# Side-chain changes in a minibinder against thymidylate kinase

Thymidylate kinase phosphorylates thymidine monophosphate, a step in supplying nucleotides for DNA synthesis. The site considered here brought together the enzyme's N-terminus, nearby loops, and its C-terminal helix and tail. The binder was a helical protein of 89 residues.

Target sequence: MSEGLFITVEGPDGAGKSTLIQGLKERLEARTAREVILTREPGGSPLAEVIREVLLDNRYGEMDGRTEALLMAASRRQHIVDTILPALEAGKIVLSDRYVDSSLAYQGAGRELGIEAVRTINAFAIEEVVPTVTILLDVDAQTGLARIHDKQSGRAVDRLEQEDISFHNRVRSGYQTLREDEPDRFIYVDATCEPATVLEESWKLLNKYLDKLVDELYLW

Starting binder sequence: GLLGLDPDEEYDDKEFVAELEKLIDKEVREKFFALSDDDIVKELKGVVKFLKENGPKKFSFVLVDVLRAMSDEEKERFTRLVKKAKEEV

Nothing was tested at the bench: all structures and binding effects came from computation. Every change was made in the binder, and each variant was built from and compared with the reference, the leading design at that point.

## p.Phe61His, p.Leu63Glu and p.Asp65Phe

In binder helix 4, Phe61 lay among target Leu5, Thr32, Arg34, Leu210, Leu213 and Val214. Leu63 touched target Leu217 and Trp220, while Asp65 bonded to target Ser2 and Arg34. The variant was predicted to bind more weakly and could not be placed reliably. Putting polar groups into nonpolar contacts may have been costly, but the three effects were inseparable.

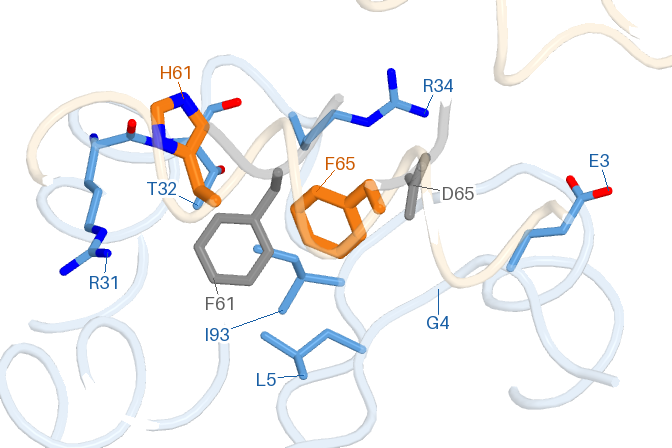
Binder p.Phe61His and p.Asp65Phe near target Leu5, Thr32 and Arg34, with old side chains gray, new ones orange and target residues blue. The close-ups each come from a single predicted structure, whose polar contacts are dashed; the text counts only contacts that most of the models share.

## p.Arg68Met

Arg68, in helix 4, formed a salt bridge with target Glu216 and a hydrogen bond to the target's Leu213 backbone. Methionine made a poorer predicted binder, with an uncertain position on the target. Its uncharged side chain could supply neither interaction, which probably explained the loss.

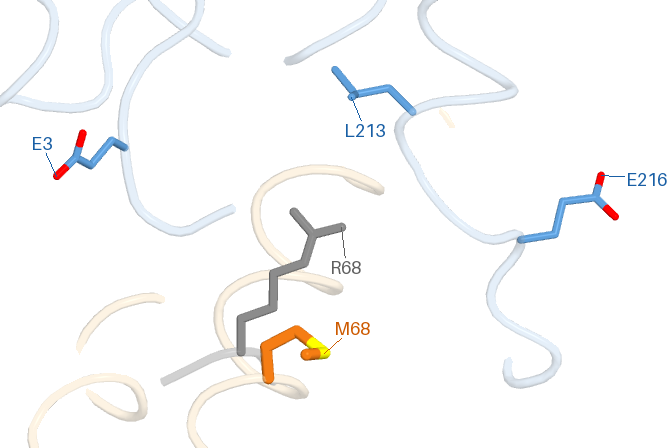
Binder p.Arg68Met near target Glu3, Leu213 and Glu216.

## p.Ile24Leu, p.Phe59Tyr and p.Ser60Leu

Ile24, in helix 1, touched target Met1 and Ser2. In helix 4, Phe59 met target Ala33, and Ser60 hydrogen-bonded to target Arg31 beside Val214. Together the changes were predicted to weaken binding. No dependable complex emerged, so exchanging the small hydroxyl group of Ser60 for bulk was only one possible cause.

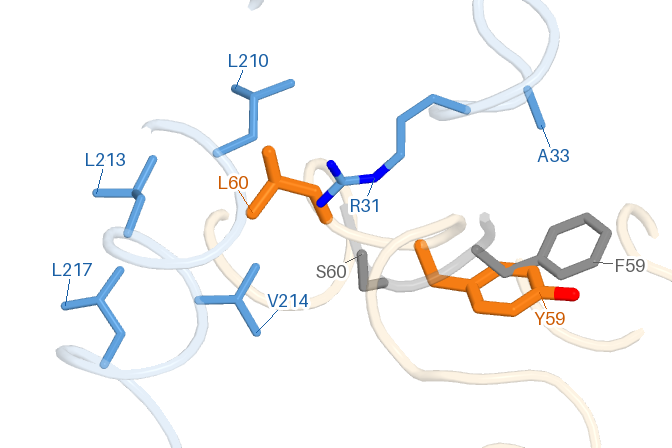
Binder p.Ser60Leu and p.Phe59Tyr near target Arg31, Ala33 and Val214.

## p.Lys57Arg, p.Lys58Arg and p.Arg68Thr

Both helix 4 lysines touched target Arg31; Lys57 also paired with target Asp211, and Lys58 reached target Ala33. Arg68 held its salt bridge to target Glu216. Weaker binding was predicted, again without a trustworthy arrangement. The lysine replacements conserved charge, whereas threonine lacked arginine's charge and reach, making position 68 a plausible culprit.

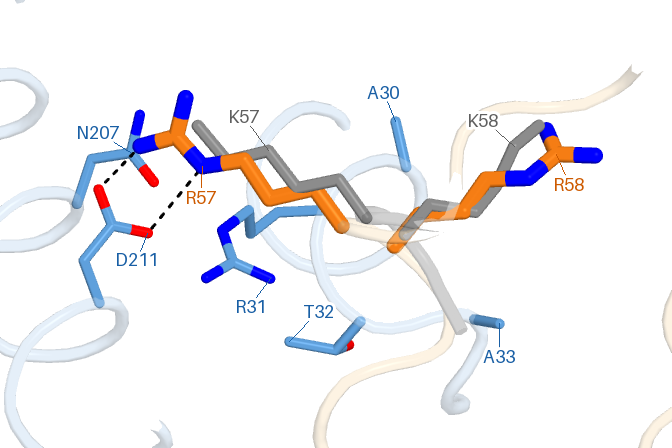
Binder p.Lys57Arg and p.Lys58Arg near target Arg31, Ala33 and Asp211.

## p.Ile24Arg, p.Pro56Phe and p.Phe61Val

Ile24 lay against the target's N-terminus, Pro56 of helix 4 touched target Trp220, and Phe61 occupied the patch around target Leu5 and Leu210. This variant was predicted to bind more tightly and became the reference.

Phe56 reached target Val214 as well as Trp220, which also gained contacts with binder Val48 and Lys52 but lost Leu63. Val61 retained only target Thr32, and Arg24 sat near the like charge of target Arg34. Better enclosure of the tryptophan may have outweighed these apparent costs, though no change was tested alone.

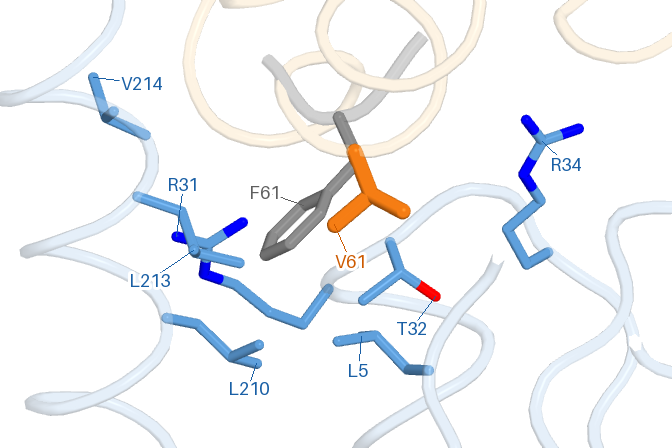
Binder p.Phe61Val near target Leu5, Thr32, Leu210 and Val214.

## p.Lys57Gln and p.Ser60Leu

Lys57 formed a salt bridge with target Asp211 and a backbone hydrogen bond to target Arg31, while Ser60 now touched target Val214. The pair gave a far poorer predicted binder whose placement was unresolved. Glutamine removed a charge, and leucine may have crowded a position close to the target surface.

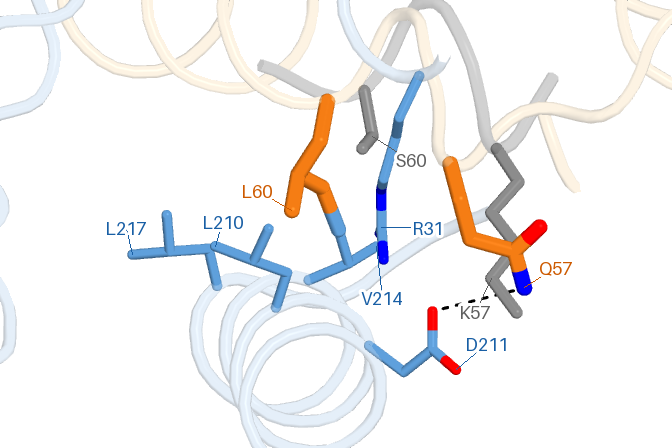
Binder p.Lys57Gln and p.Ser60Leu near target Arg31, Asp211 and Val214.

## p.Lys83Tyr

From helix 5, Lys83 hydrogen-bonded to the backbone of target Tyr218. Tyrosine was predicted to weaken binding. It bonded to the target's Leu219 backbone instead, and target Trp220 exchanged binder Val48 and Lys52 for Leu63 and Leu67. The ring apparently favored a less suitable arrangement of the target's tail.

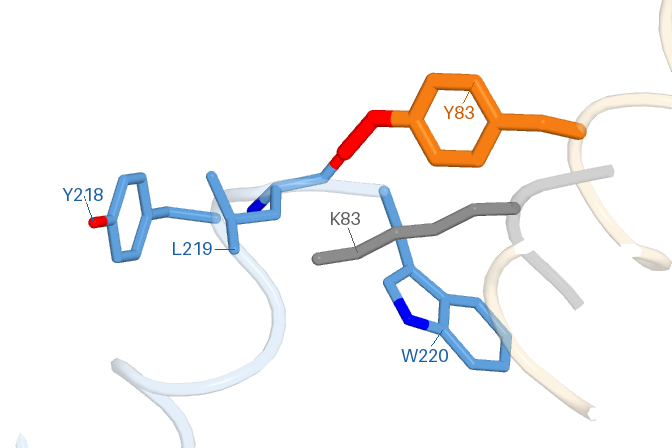
Binder p.Lys83Tyr beside target Tyr218, Leu219 and Trp220.

## p.Glu21Asp and p.Val64Tyr

Glu21, in helix 1, paired with target Arg34, and Val64, in helix 4, touched target Leu217. The variant was predicted to bind much more tightly and replaced the reference.

Asp21 kept the salt bridge, Tyr64 covered both target Leu213 and Leu217, and binder Arg24 gained a hydrogen bond to the target's Glu89 backbone. Broader nonpolar coverage by the ring and a closer fit of helix 1 could both have contributed.

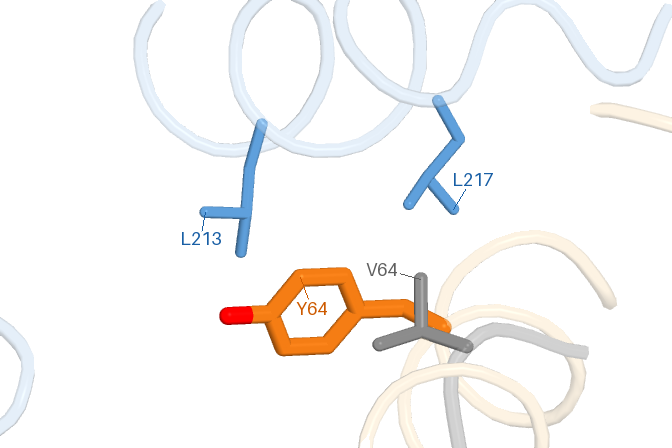
Binder p.Val64Tyr beside target Leu213 and Leu217.

## p.Leu63Ile

Leu63 now rested against target Leu219. With isoleucine, predicted binding was essentially unchanged, and the reference stood. Ile63 preserved the contact, suggesting that either branched hydrocarbon suited this position.

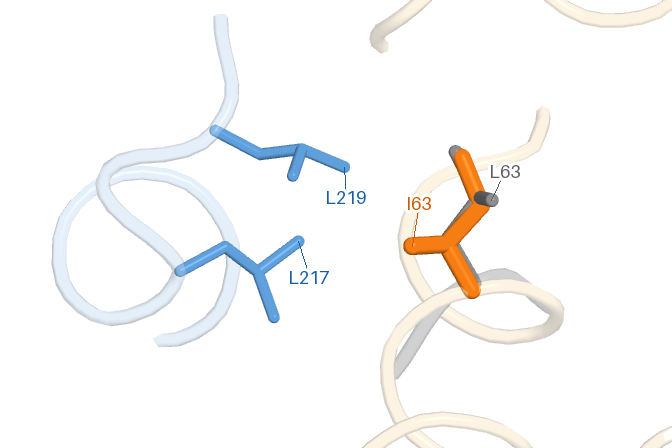
Binder p.Leu63Ile beside target Leu217 and Leu219.

## p.Phe56Pro, p.Tyr64Val and p.Lys86Ile

Phe56 touched target Val214, Leu219 and Trp220, and Tyr64 spanned target Leu213 and Leu217. Lys86, in helix 5, lay against target Trp220 and bonded to its backbone. A large weakening of binding was predicted.

The binder shifted. Pro56 met target Val214 and Tyr218, Val64 kept only target Leu213, and Ile86 made no lasting contact. Target Trp220 also lost binder Val48 and Lys52, so the dismantling of its surroundings was a likely contributor.

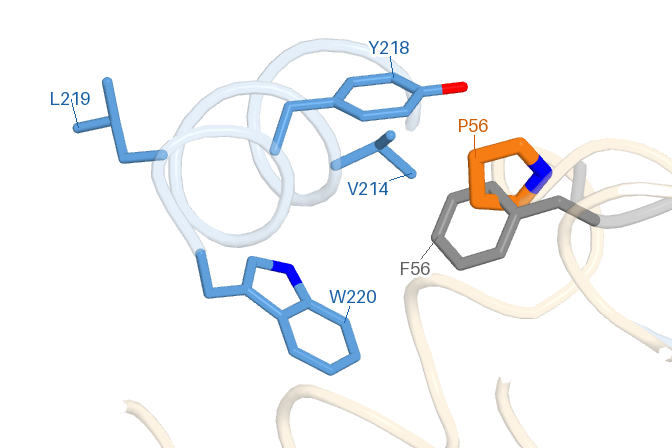
Binder p.Phe56Pro near target Val214, Tyr218, Leu219 and Trp220.

## p.Leu63Glu

Leu63, the binder's helix 4 contact with target Leu219, was replaced with glutamate alone. The variant was predicted to bind far more weakly and had no credible docked position. Since isoleucine had been tolerated, the likely problem was a carboxylate stripped of water in nonpolar surroundings. The same change may have hurt the first variant.

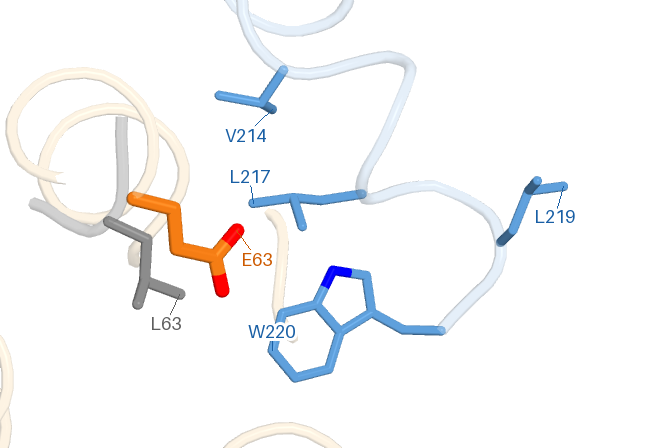
Binder p.Leu63Glu near target Val214, Leu217, Leu219 and Trp220.

## p.Asp21Asn and p.Arg24Ala

Asp21 formed a salt bridge with target Arg34, while Arg24, close to that same arginine, bonded to the target's Glu89 backbone. Removing both charges produced a much poorer predicted binder. Asn21 retained a hydrogen bond to target Arg34, and Ala24 merely touched target Glu3. The polar network of helix 1 seemed to matter, although its two residues were not tested separately.

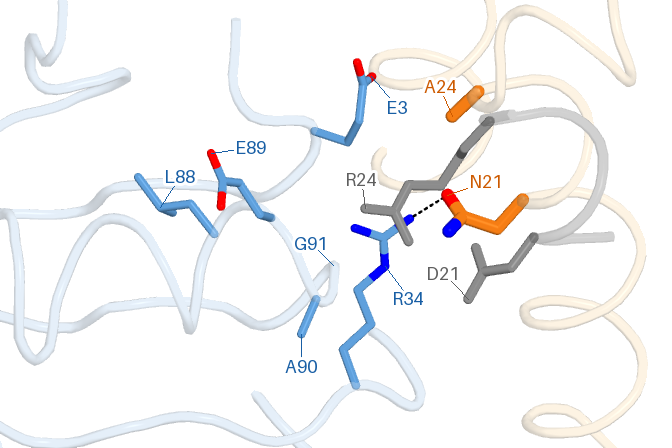
Binder p.Asp21Asn and p.Arg24Ala near target Glu3, Arg34 and Glu89.

## p.Leu51Phe and p.Phe78Tyr

Leu51, in helix 3, touched target Trp220, and Phe78, in helix 5, touched target Leu219. These changes were predicted to weaken binding greatly. Phe51 still met the tryptophan, but Tyr78 only grazed it and left Leu219, and binder Lys83 lost its bond to the target's Tyr218 backbone. The added ring or hydroxyl may have distorted the space holding the tail.

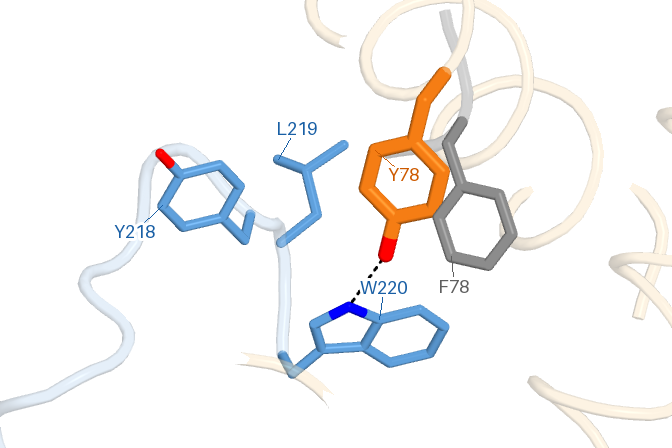
Binder p.Phe78Tyr near target Tyr218, Leu219 and Trp220.

## p.Val17Leu

Val17, in helix 1, only brushed target Ala33 and Arg34. Leucine gave a far poorer predicted binder. Leu17 made fuller contact with Ala33, but binder Phe59 lost its own contact there, and binder Tyr64 left target Leu217. The longer side chain may have displaced its neighbors, though the contacts did not explain so large an effect.

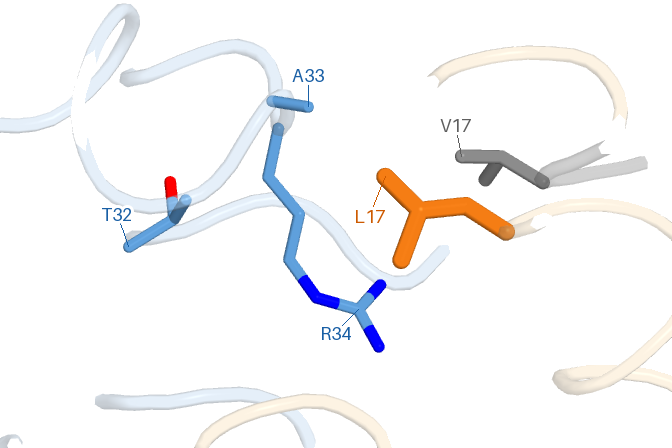
Binder p.Val17Leu near target Thr32, Ala33 and Arg34.

## p.Asp65Leu

Asp65, in helix 4, formed a salt bridge with target Arg34. The leucine variant was predicted to bind more tightly and became the reference.

Leu65 nestled against target Gly4 and Arg34, while binder Lys57 gave up its salt bridge with target Asp211 and moved away from the charge of target Arg31. With binder Asp21 already pairing with Arg34, nonpolar contact was probably worth more than a second acid. The earlier phenylalanine at position 65 had accompanied other changes and could not be judged alone.

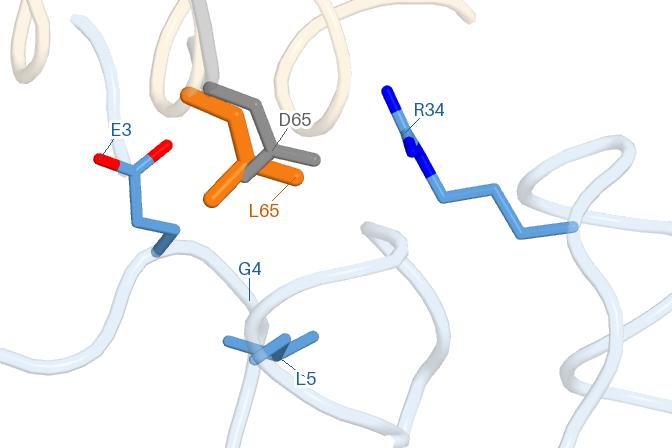
Binder p.Asp65Leu near target Glu3, Gly4, Leu5 and Arg34.

## p.Lys86Arg

Lys86 lay along target Trp220 and hydrogen-bonded to its backbone. Arginine left predicted binding about the same and was not carried forward. It preserved both interactions, consistent with a position suited to either long, basic side chain.

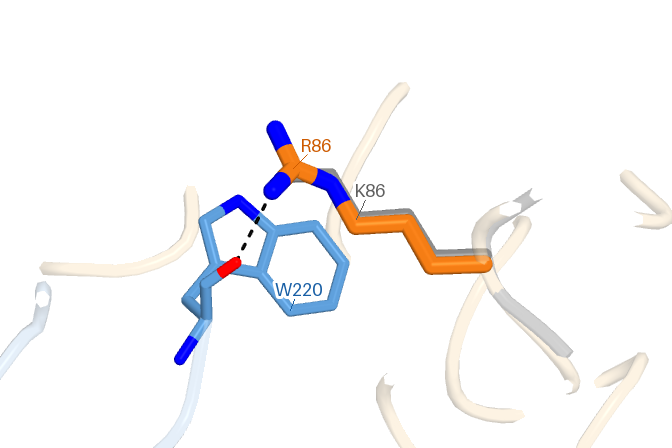
Binder p.Lys86Arg beside target Trp220.

## p.Arg68Met in the later reference

Arg68 by now touched target Met1 and bonded to the target's Ser2 backbone. The methionine variant was predicted to bind more weakly. Met68 found no steady partner. Arginine had been preferred in two different settings, probably because its long side chain could donate hydrogen bonds.

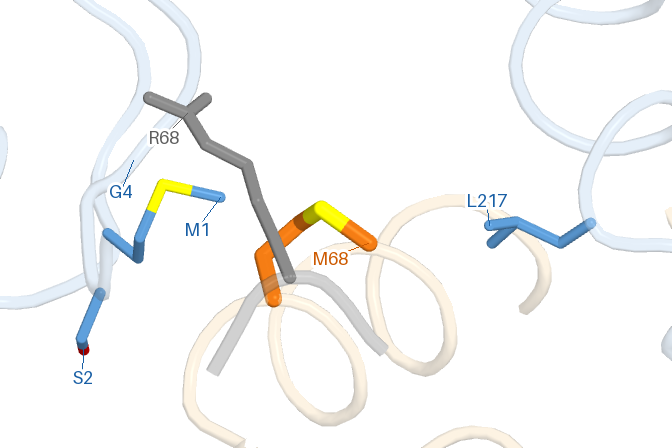
Binder p.Arg68Met near target Met1, Ser2 and Gly4.

## p.Ser60Ile, p.Val62Pro and p.Tyr64Val

Along helix 4, Ser60 hydrogen-bonded to target Arg31 and the target's Leu210 backbone, Val62 grazed target Arg34, and Tyr64 touched target Leu213. Far weaker binding was predicted.

Ile60 met target Leu213, Val214 and Leu217, Pro62 met target Thr32, and Val64 added target Glu216 and Leu217. However, the serine's bonds disappeared, and target Trp220 lost binder Val48 and Lys52. Proline, lacking a backbone amide hydrogen, may also have disturbed the helix.

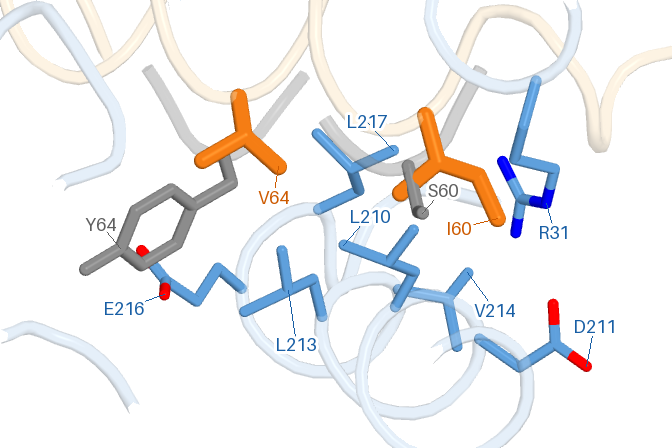
Binder p.Ser60Ile and p.Tyr64Val near target Arg31, Leu210, Leu213 and Leu217.

## The final design

The best design carried p.Glu21Asp, p.Ile24Arg, p.Pro56Phe, p.Phe61Val, p.Val64Tyr and p.Asp65Leu. It was predicted to bind much more tightly than the starting binder, with a confidently modelled interface.

Final binder sequence: GLLGLDPDEEYDDKEFVAELDKLRDKEVREKFFALSDDDIVKELKGVVKFLKENGFKKFSVVLYLVLRAMSDEEKERFTRLVKKAKEEV

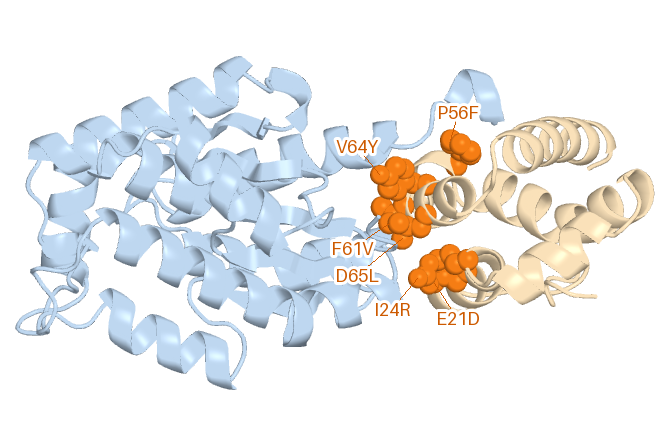
The final complex, with the target pale blue, the binder pale orange and side chains differing from the start as orange spheres.

## What the target wants from a binder

The predictions favored a close nonpolar fit around the target's C-terminal end. Binder Val48, Leu51, Lys52, Phe56 and Val82 surrounded target Trp220, while Phe78 and leucine or isoleucine at 63 met target Leu219. Binder Tyr64 covered target Leu213, and Val61 met target Leu5, Thr32 and Leu210. Leucine was preferred to aspartate at binder position 65, although the gains involving 56, 61 and 64 came only in combinations.

Around this core, the predictions favored polar anchors. Binder Lys83 and lysine or arginine at 86 bonded to the backbone of the target's tail, and Arg68 to that of its N-terminus. Binder Asp21 paired with target Arg34, Arg24 reached target Glu3 and Glu89, and the small Ser60 bonded to target Arg31 and Leu210.

The clearest changes to avoid, each predicted to weaken binding on its own, were glutamate at binder position 63, leucine at 17, tyrosine at 83 and methionine at 68. Combinations that enlarged 60, enlarged both 51 and 78, or neutralized both 21 and 24 were also disfavored.